The target is an antibiotic biosynthesis monooxygenase from Microvirga ossetica, or possibly one domain of it.

Target sequence: MYSAMALHVGLVQLGGASMAMAQDGPGKGYAQVPNGAISIVAEVRAKSGKEAELRDVTLPLVQLVRGDPKNLVYFLQENRETPGHFIFYEIFPTQADFEAHNAMPYVQEWFARLPALADGGVKVMRMEVLPGLGK

Starting nanobody, numbered sequentially along the chain: EVQLVESGGGVVQPGGSLRLSCAASGSGLIVEIMAWYRQAPGKQRELVALITSSREIISADSVKGRFTISRVNAKDTVYLQMNSLRPEDTALYYCYMFGLLGGYYNPYWGQGTLVTVSS

The predicted pose of the binder on its target:
Amino acid sequence: MYSAMALHVGLVQLGGASMAMAQDGPGKGYAQVPNGAISIVAEVRAKSGKEAELRDVTLPLVQLVRGDPKNLVYFLQENRETPGHFIFYEIFPTQADFEAHNAMPYVQEWFARLPALADGGVKVMRMEVLPGLGK
Amino acid sequence: EVQLVESGGGVVQPGGSLRLSCAASGSGLIVEIMAWYRQAPGKQRELVALITSSREIISADSVKGRFTISRVNAKDTVYLQMNSLRPEDTALYYCYMFGLLGGYYNPYWGQGTLVTVSS
Repeated sequence: MYSAMALHVGLVQLGGASMAMAQDGPGKGYAQVPNGAISIVAEVRAKSGKEAELRDVTLPLVQLVRGDPKNLVYFLQENRETPGHFIFYEIFPTQADFEAHNAMPYVQEWFARLPALADGGVKVMRMEVLPGLGK
Repeated sequence: EVQLVESGGGVVQPGGSLRLSCAASGSGLIVEIMAWYRQAPGKQRELVALITSSREIISADSVKGRFTISRVNAKDTVYLQMNSLRPEDTALYYCYMFGLLGGYYNPYWGQGTLVTVSS
């Protein structure tokens, strides 16, 4: 449930991650994503008859990846009209952070299962998060 | 098409050394992760060592201090320097690369190179 609140989050310093602090505006979480962060739109499609199995092996990634302190956003989405068609929406601060995420054993194990479960590889667009309001 | 070409396997006495190498062929491939896996008779395939393009390394505990993974990004090549080899290191060693080609992330596997450690 979204509550409207005029709160802006300002830029707060750096450390292991570059993060802006919101000052005003609704949706405080927006300020946690730095300008220029890498965003990933990844697509995977189950083979016919493997839709449930692909879902079952993929769902555990959500909590594991969100446990990575470098992961800023991770949504696993299934197409409402096409069972077995999944989109990942992911944000990491840098390309190196995304590569380190891909190197985690649980991610590599998931990729190793894909030839049996999915058609083709994981289609990926690597995107840059563009500036929001007032920046 | 991507092909991984492995070399460096062979027969060696305990305590000896071998250096495995593997190069990817294929236009347009961006290799993010390179690794070596091994499979001994009757066992499941296991990770030996993995290296990212920024040179972060993960190694199996059983090989730490003895095996060193390295890569040359400009040549899409990964190496495994294996020192102080033991009979339990006998296995088929597989090159593994994970990368982006034509908008798709895929794993790529070599055919394997046999390492035999025996006296």

All the structures and outcomes here are computed predictions, and none has been measured at the bench.

We begin with G103E, which is computed to be neutral, so the starting nanobody remains the working design. Gly103, in CDR3, shares a backbone hydrogen bond with the target's Val124. Glutamate keeps that bond and adds a salt bridge to the target's Lys123. Surface ion pairs compete with water, which may be why this one adds so little.

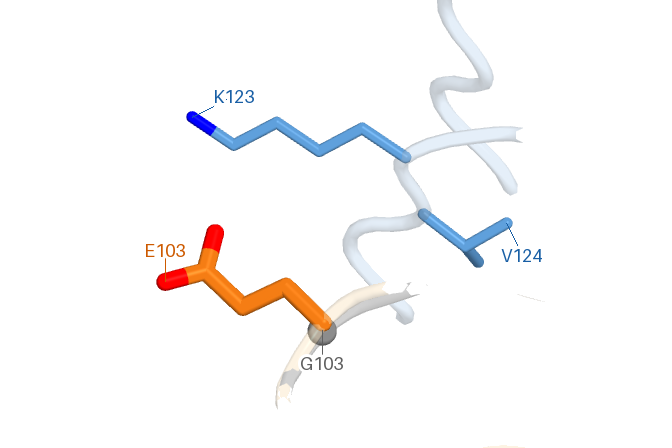
G103E beside the target's Lys123 and Val124, with the old side chain gray, the new one orange and target residues blue. The close-ups each come from a single predicted structure, whose polar contacts are dashed; only those that persist from model to model count as bonds in the text.

With I58V, in CDR2, the design is about as likely to bind as before, by the model, and we keep isoleucine. Ile58 only grazes the target's Ala103 and Pro105, and the shorter valine makes no lasting contact. There was apparently little to lose.

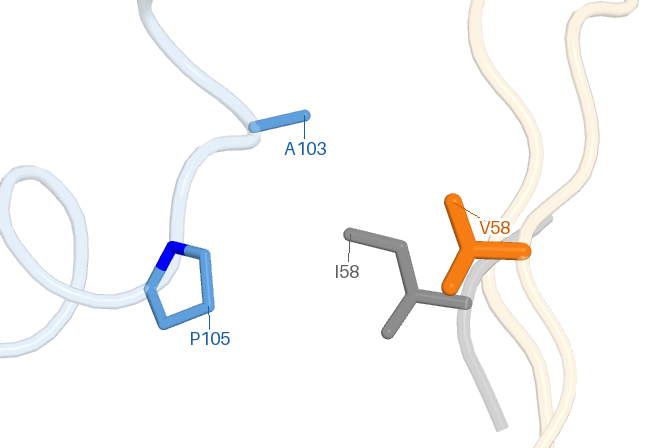
I58V with the target's Ala103 and Pro105.

The third trial, I30F/Y104M, is expected to leave affinity about unchanged and is not adopted. In CDR1, Ile30 brushes the target's Arg126, while phenylalanine finds no regular partner. In CDR3, methionine lies along the target's Gly121, Val122 and Lys123 just as Tyr104 does, suggesting that this stretch does not require a ring.

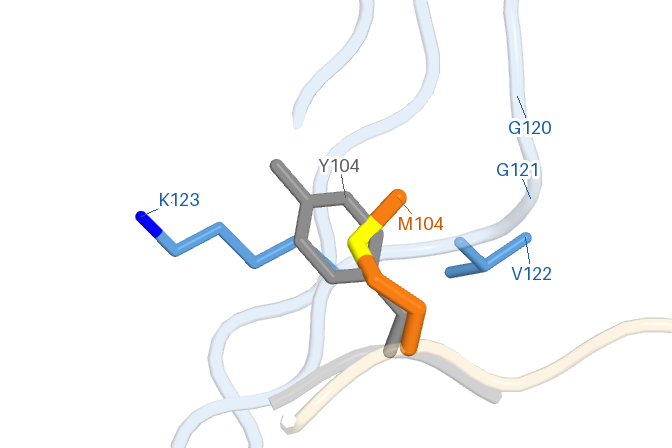
Y104M with the target's Gly120 through Lys123.

For I33S, the predicted effect is negligible, and the working design stands. Ile33, in CDR1, rests against Asn102 and Ala103 on a target helix. Serine gives up both and only skims the target's Glu99. The contacts do not explain why that loss is tolerated.

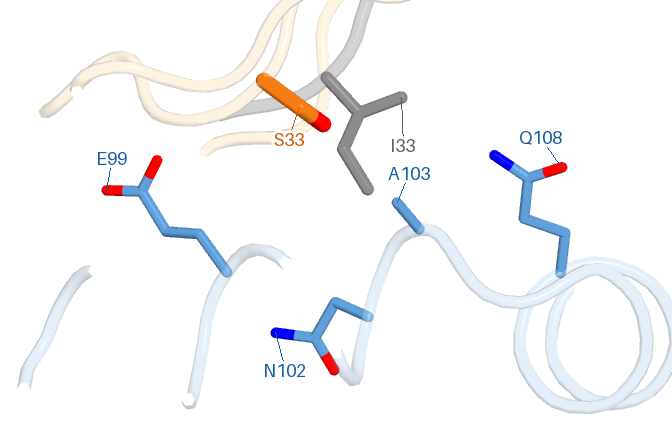
I33S with the target's Glu99, Asn102, Ala103 and Gln108.

Next door, E32H makes the nanobody less likely to bind, by the model, and is dropped. Glu32 hydrogen-bonds to the target's Gln95 and Asn102, despite sitting close to the like-charged Glu99. With histidine, the complex cannot be placed with confidence, so we have no new contacts to interpret. Glutamate's hydrogen bonds may outweigh the repulsion.

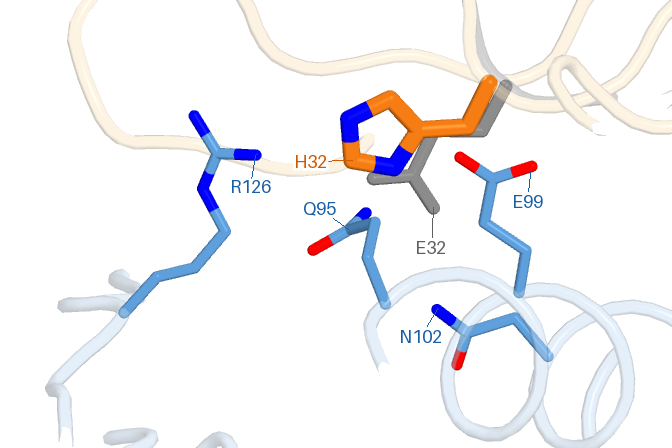
E32H with the target's Gln95, Glu99, Asn102 and Arg126.

I33L/S54A is expected to enhance affinity greatly, and it becomes the working design. Leucine retains isoleucine's contacts with the target's Asn102 and Ala103 and also reaches Glu99. In CDR2, Ser54 lightly touches the target's Glu99, and alanine lightly touches Ala96 as well. The binder's Ile58 also settles against the target's Ala103. A closer nonpolar fit along the helix is a plausible cause, but we cannot divide the credit between the changes.

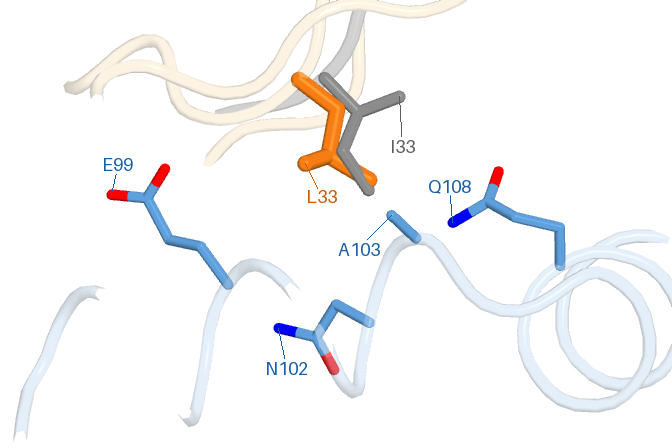
I33L with the target's Glu99, Asn102, Ala103 and Gln108.

E32L is computed to be strongly unfavorable, and we keep glutamate. In this working design, Glu32 has a hydrogen bond to the target's Gln95 and a salt bridge to Arg126. Leucine can make neither and loses steady contact with the target. The pose shifts, and the binder's Leu33 leaves the target's Asn102. As with histidine, removing the carboxylate seems to cost more than relieving the repulsion gains.

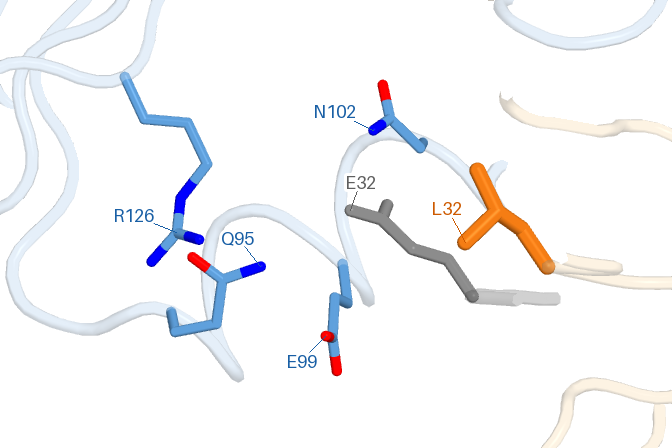
E32L with the target's Gln95, Glu99, Asn102 and Arg126.

The predicted effect of L100I is positive, and we carry it forward. Leu100, in CDR3, makes only glancing contact with the target's Arg126. Isoleucine nestles against both Val124 and Arg126 on that target strand. It branches closer to the backbone, which probably puts its bulk where the strand can meet it.

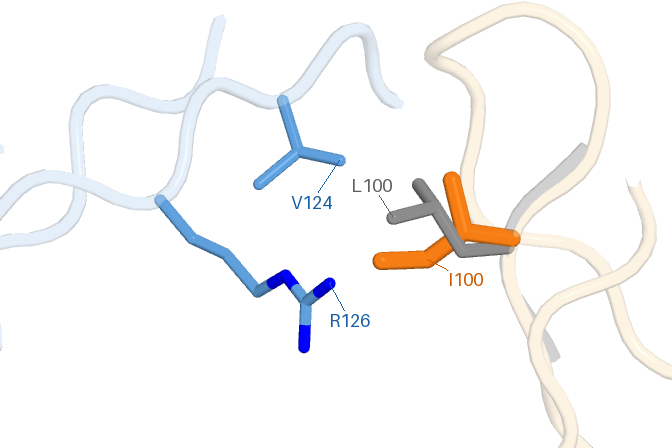
L100I with the target's Val124 and Arg126.

Now take E32L/F98S, which is expected to reduce affinity and is set aside. Leucine touches the target's Glu99 but again forfeits the bonds to Gln95 and Arg126. The binder's Phe98, in CDR3, lies against the target's Asn102 and Phe111, and serine holds neither. Either loss could contribute. The contacts leave it unclear why this drop is milder than that of E32L alone, which was tested on an earlier working design.

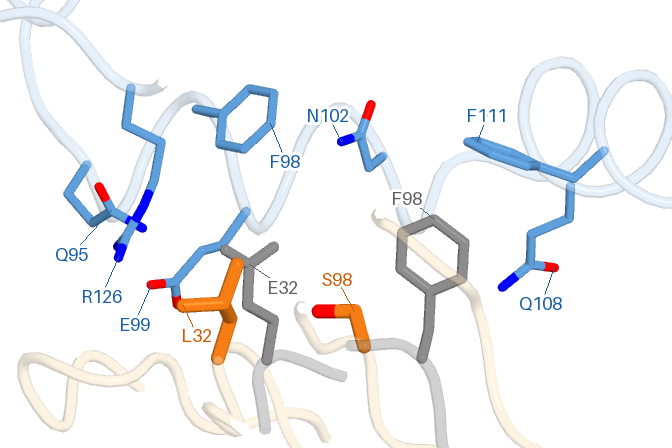
E32L/F98S with the target's Gln95, Phe98, Glu99, Asn102, Gln108, Phe111 and Arg126.

By the model, F98Y is far less likely to bind, so phenylalanine stays. Tyrosine preserves the contacts with the target's Asn102 and Phe111 and even hydrogen-bonds to the Asn102 backbone. However, the binder's Leu33 and Ile58 lose their hold on the target's Asn102 and Ala103, respectively. Accommodating the hydroxyl may disturb the neighboring fit.

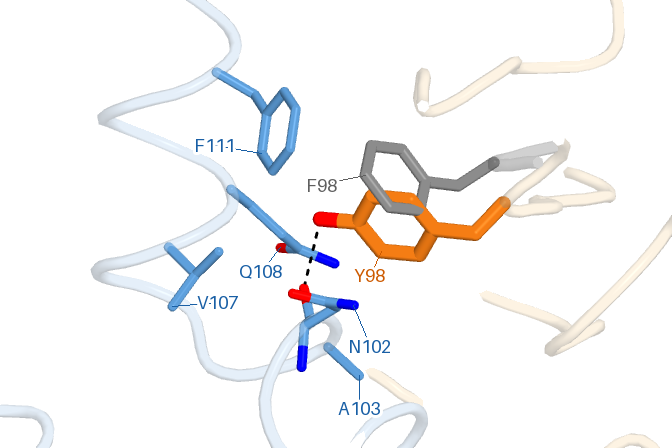
F98Y with the target's Asn102, Ala103, Val107, Gln108 and Phe111.

I100M/Y105E has a large negative predicted effect and is not kept. Methionine only brushes the target's Val124 and Arg126, where isoleucine fits closely. Tyr105, in CDR3, sits against the target's Phe98, Phe111 and Val124 and shares a backbone hydrogen bond with Val122. Glutamate keeps that bond and the Val124 contact and forms a salt bridge to the target's Arg126, but it loses both aromatic partners. The binder's Glu32 also loses the target's Gln95. Weaker nonpolar packing could explain the drop, though the changes are not separated here.

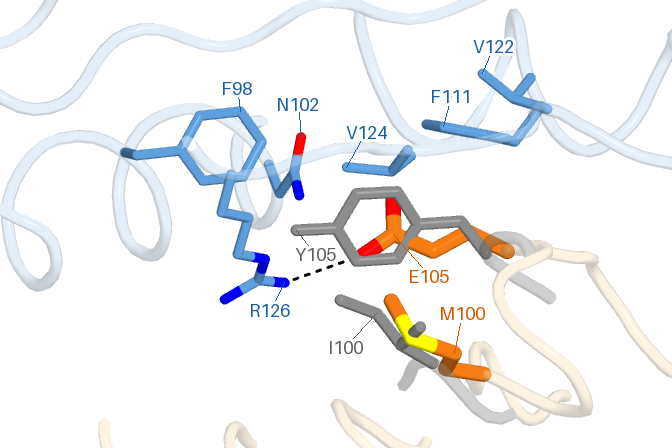
I100M/Y105E with the target's Phe98, Asn102, Phe111, Val122, Val124 and Arg126.

P107M is computed to be favorable and joins the working design. Pro107, in CDR3, has no consistent partner, whereas methionine reaches the target's Phe111 and Ala112. The binder's Tyr105 also gains a hydrogen bond to the target's Asn102. The long, flexible side chain probably helps by covering more of the nonpolar surface around Phe111.

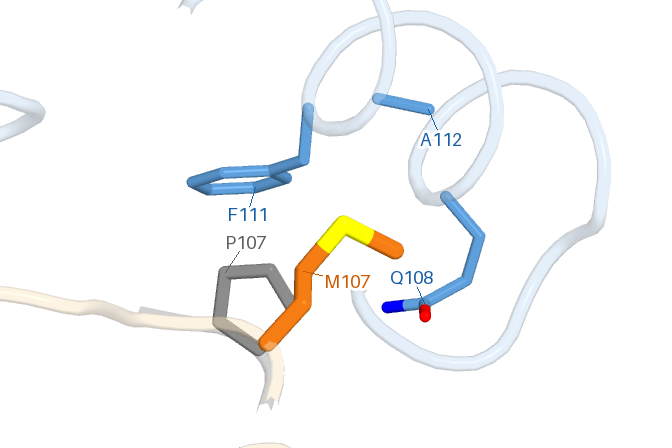
P107M with the target's Gln108, Phe111 and Ala112.

Back in CDR2, A54F is expected to make little difference to affinity, and we retain alanine. Ala54 now rests on the target's Ala96, and phenylalanine extends across Gln95 and Glu99 too. There is room for a ring, but these polar neighbors may offer it little reward.

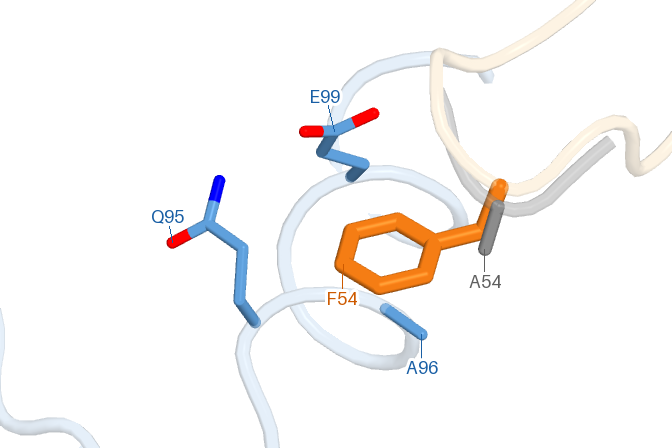
A54F with the target's Gln95, Ala96 and Glu99.

Y96F/Y104P is expected to reduce affinity sharply and is discarded. The binder's Tyr96 leans on the target's Gln108 and hydrogen-bonds to it, while phenylalanine keeps only a faint contact. Tyr104 runs along the target's Gly120, Val122 and Lys123, but proline just grazes Lys123. The binder's Ile100 also comes away from the target strand. Proline restricts the backbone and may distort CDR3, although this trial cannot apportion the loss.

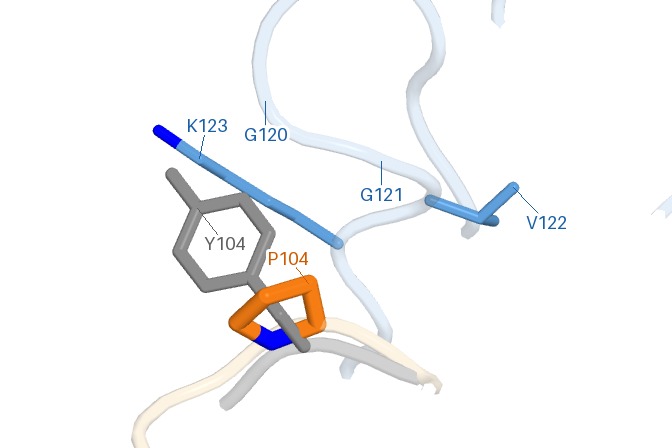
Y104P with the target's Gly120 through Lys123.

For L33W, the predicted effect is negative, and leucine stays. Tryptophan still meets the target's Asn102 and Ala103 but trades Glu99 for Gln108. The binder's neighboring Glu32 loses its bonds to the target's Gln95 and Arg126. Since serine and isoleucine fared alike here, excess bulk displacing CDR1 is a reasonable explanation.

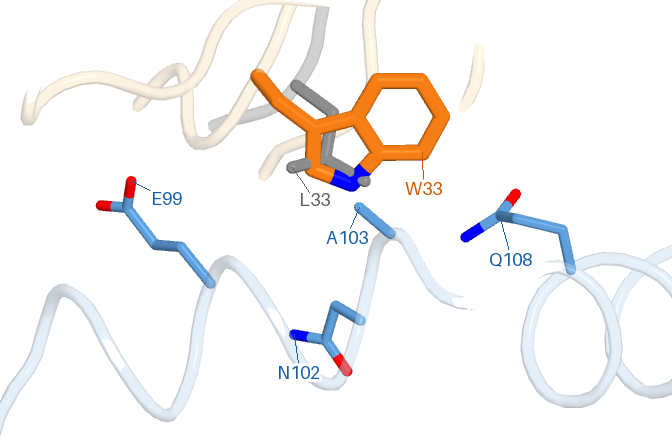
L33W with the target's Glu99, Asn102, Ala103 and Gln108.

F98E leaves the nanobody much less likely to bind, by the model, and we pass it over. Glutamate still touches the target's Asn102 and hydrogen-bonds to the backbone of Ala103, but it loses phenylalanine's contact with Phe111. The whole pose moves, separating the binder's Ile100 from the target's Val124. Together with serine and tyrosine, this suggests a site that prefers a wholly nonpolar ring.

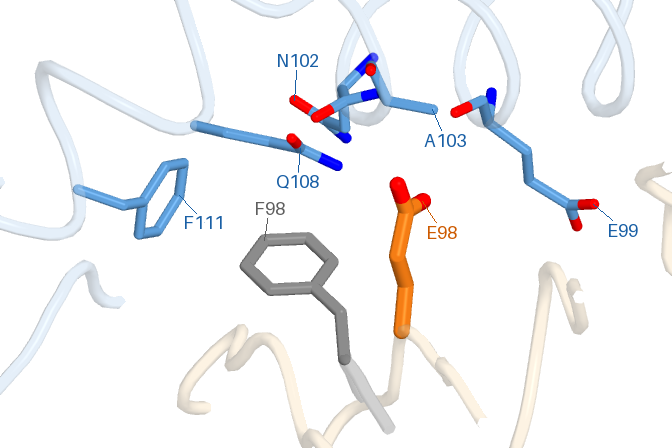
F98E with the target's Glu99, Asn102, Ala103, Gln108 and Phe111.

Y105D is computed to be highly unfavorable, so we keep tyrosine. Aspartate maintains the backbone bond to the target's Val122 and still touches Phe111 and Val124. It loses the contact with the target's Phe98 and the hydrogen bond to Asn102, and the binder's Glu32 loses Gln95 and Arg126. As glutamate hinted, an acid seems a poor substitute for a ring among these hydrophobic residues.

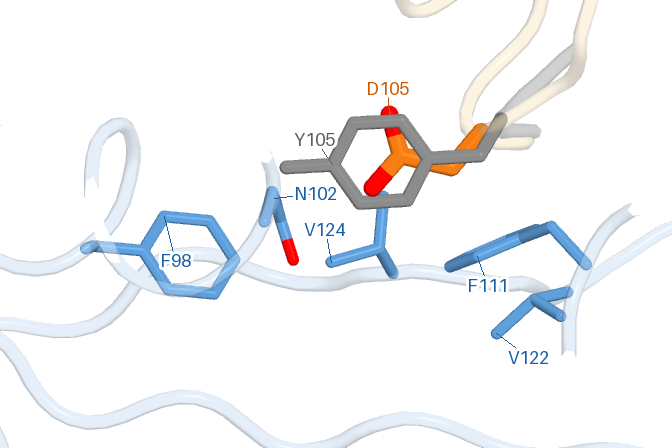
Y105D with the target's Phe98, Asn102, Phe111, Val122 and Val124.

Y96F on its own is expected to reduce affinity and is not adopted. The ring stays against the target's Gln108, but without a hydroxyl it cannot hydrogen-bond. The binder's Tyr37 takes up a bond to that glutamine, while its Leu33 loses the target's Asn102 and Ala103. The Tyr96 hydroxyl may therefore help position the nanobody. This loss is smaller than that of Y96F/Y104P, implying that proline did additional harm.

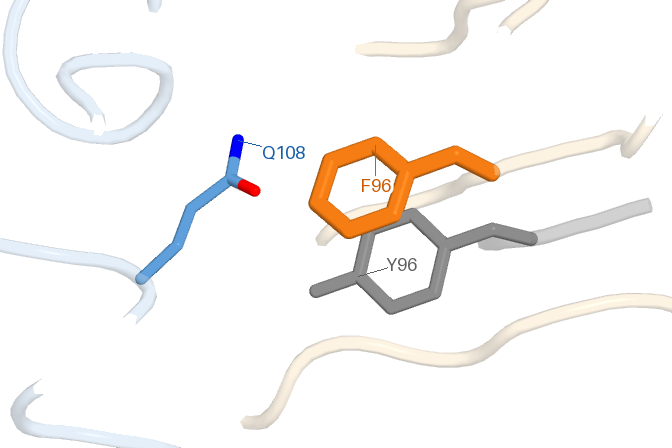
Y96F with the target's Gln108.

The best design overall thus carries I33L/S54A/L100I/P107M. Its interface is predicted with confidence, and by the model it is far more likely to bind than the starting nanobody.

Final sequence: EVQLVESGGGVVQPGGSLRLSCAASGSGLIVELMAWYRQAPGKQRELVALITSAREIISADSVKGRFTISRVNAKDTVYLQMNSLRPEDTALYYCYMFGILGGYYNMYWGQGTLVTVSS

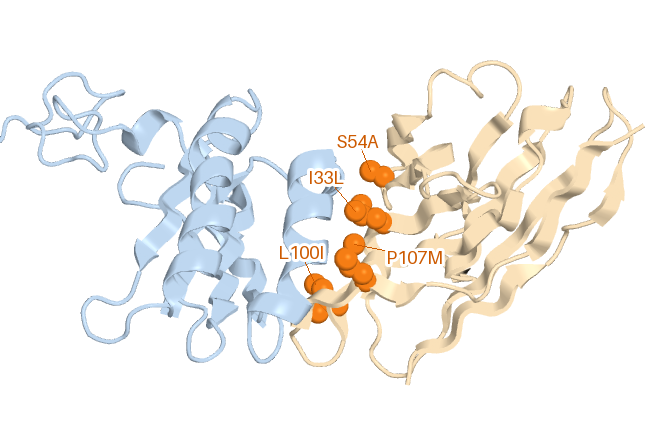
The whole final complex, with the target pale blue, the binder pale orange and side chains that differ from the start as orange spheres.

So what does this target want? The predictions favor nonpolar coverage of its Phe98, Phe111 and Val124 and the adjoining surface. The binder supplies this with a plain aromatic ring at 98, a tyrosine at 105, a branched isoleucine at 100 and a long methionine at 107, while its residues 103 and 105 make backbone hydrogen bonds to the target. Along the target's Ala96 to Ala103, the predictions favor leucine at binder position 33 together with alanine at 54. They also favor keeping the binder's Glu32, for the target's Gln95 and Arg126, and its Tyr96, for the target's Gln108.

The changes computed to be unfavorable are polar groups at binder position 98, acids at 105, tryptophan at 33, probably proline at 104, and loss of the carboxylate at 32 or the hydroxyl at 96. Extra contacts at 54 and 103 bring no clear predicted gain, and a new hydrogen bond or salt bridge does not appear to repay a disturbed nonpolar fit.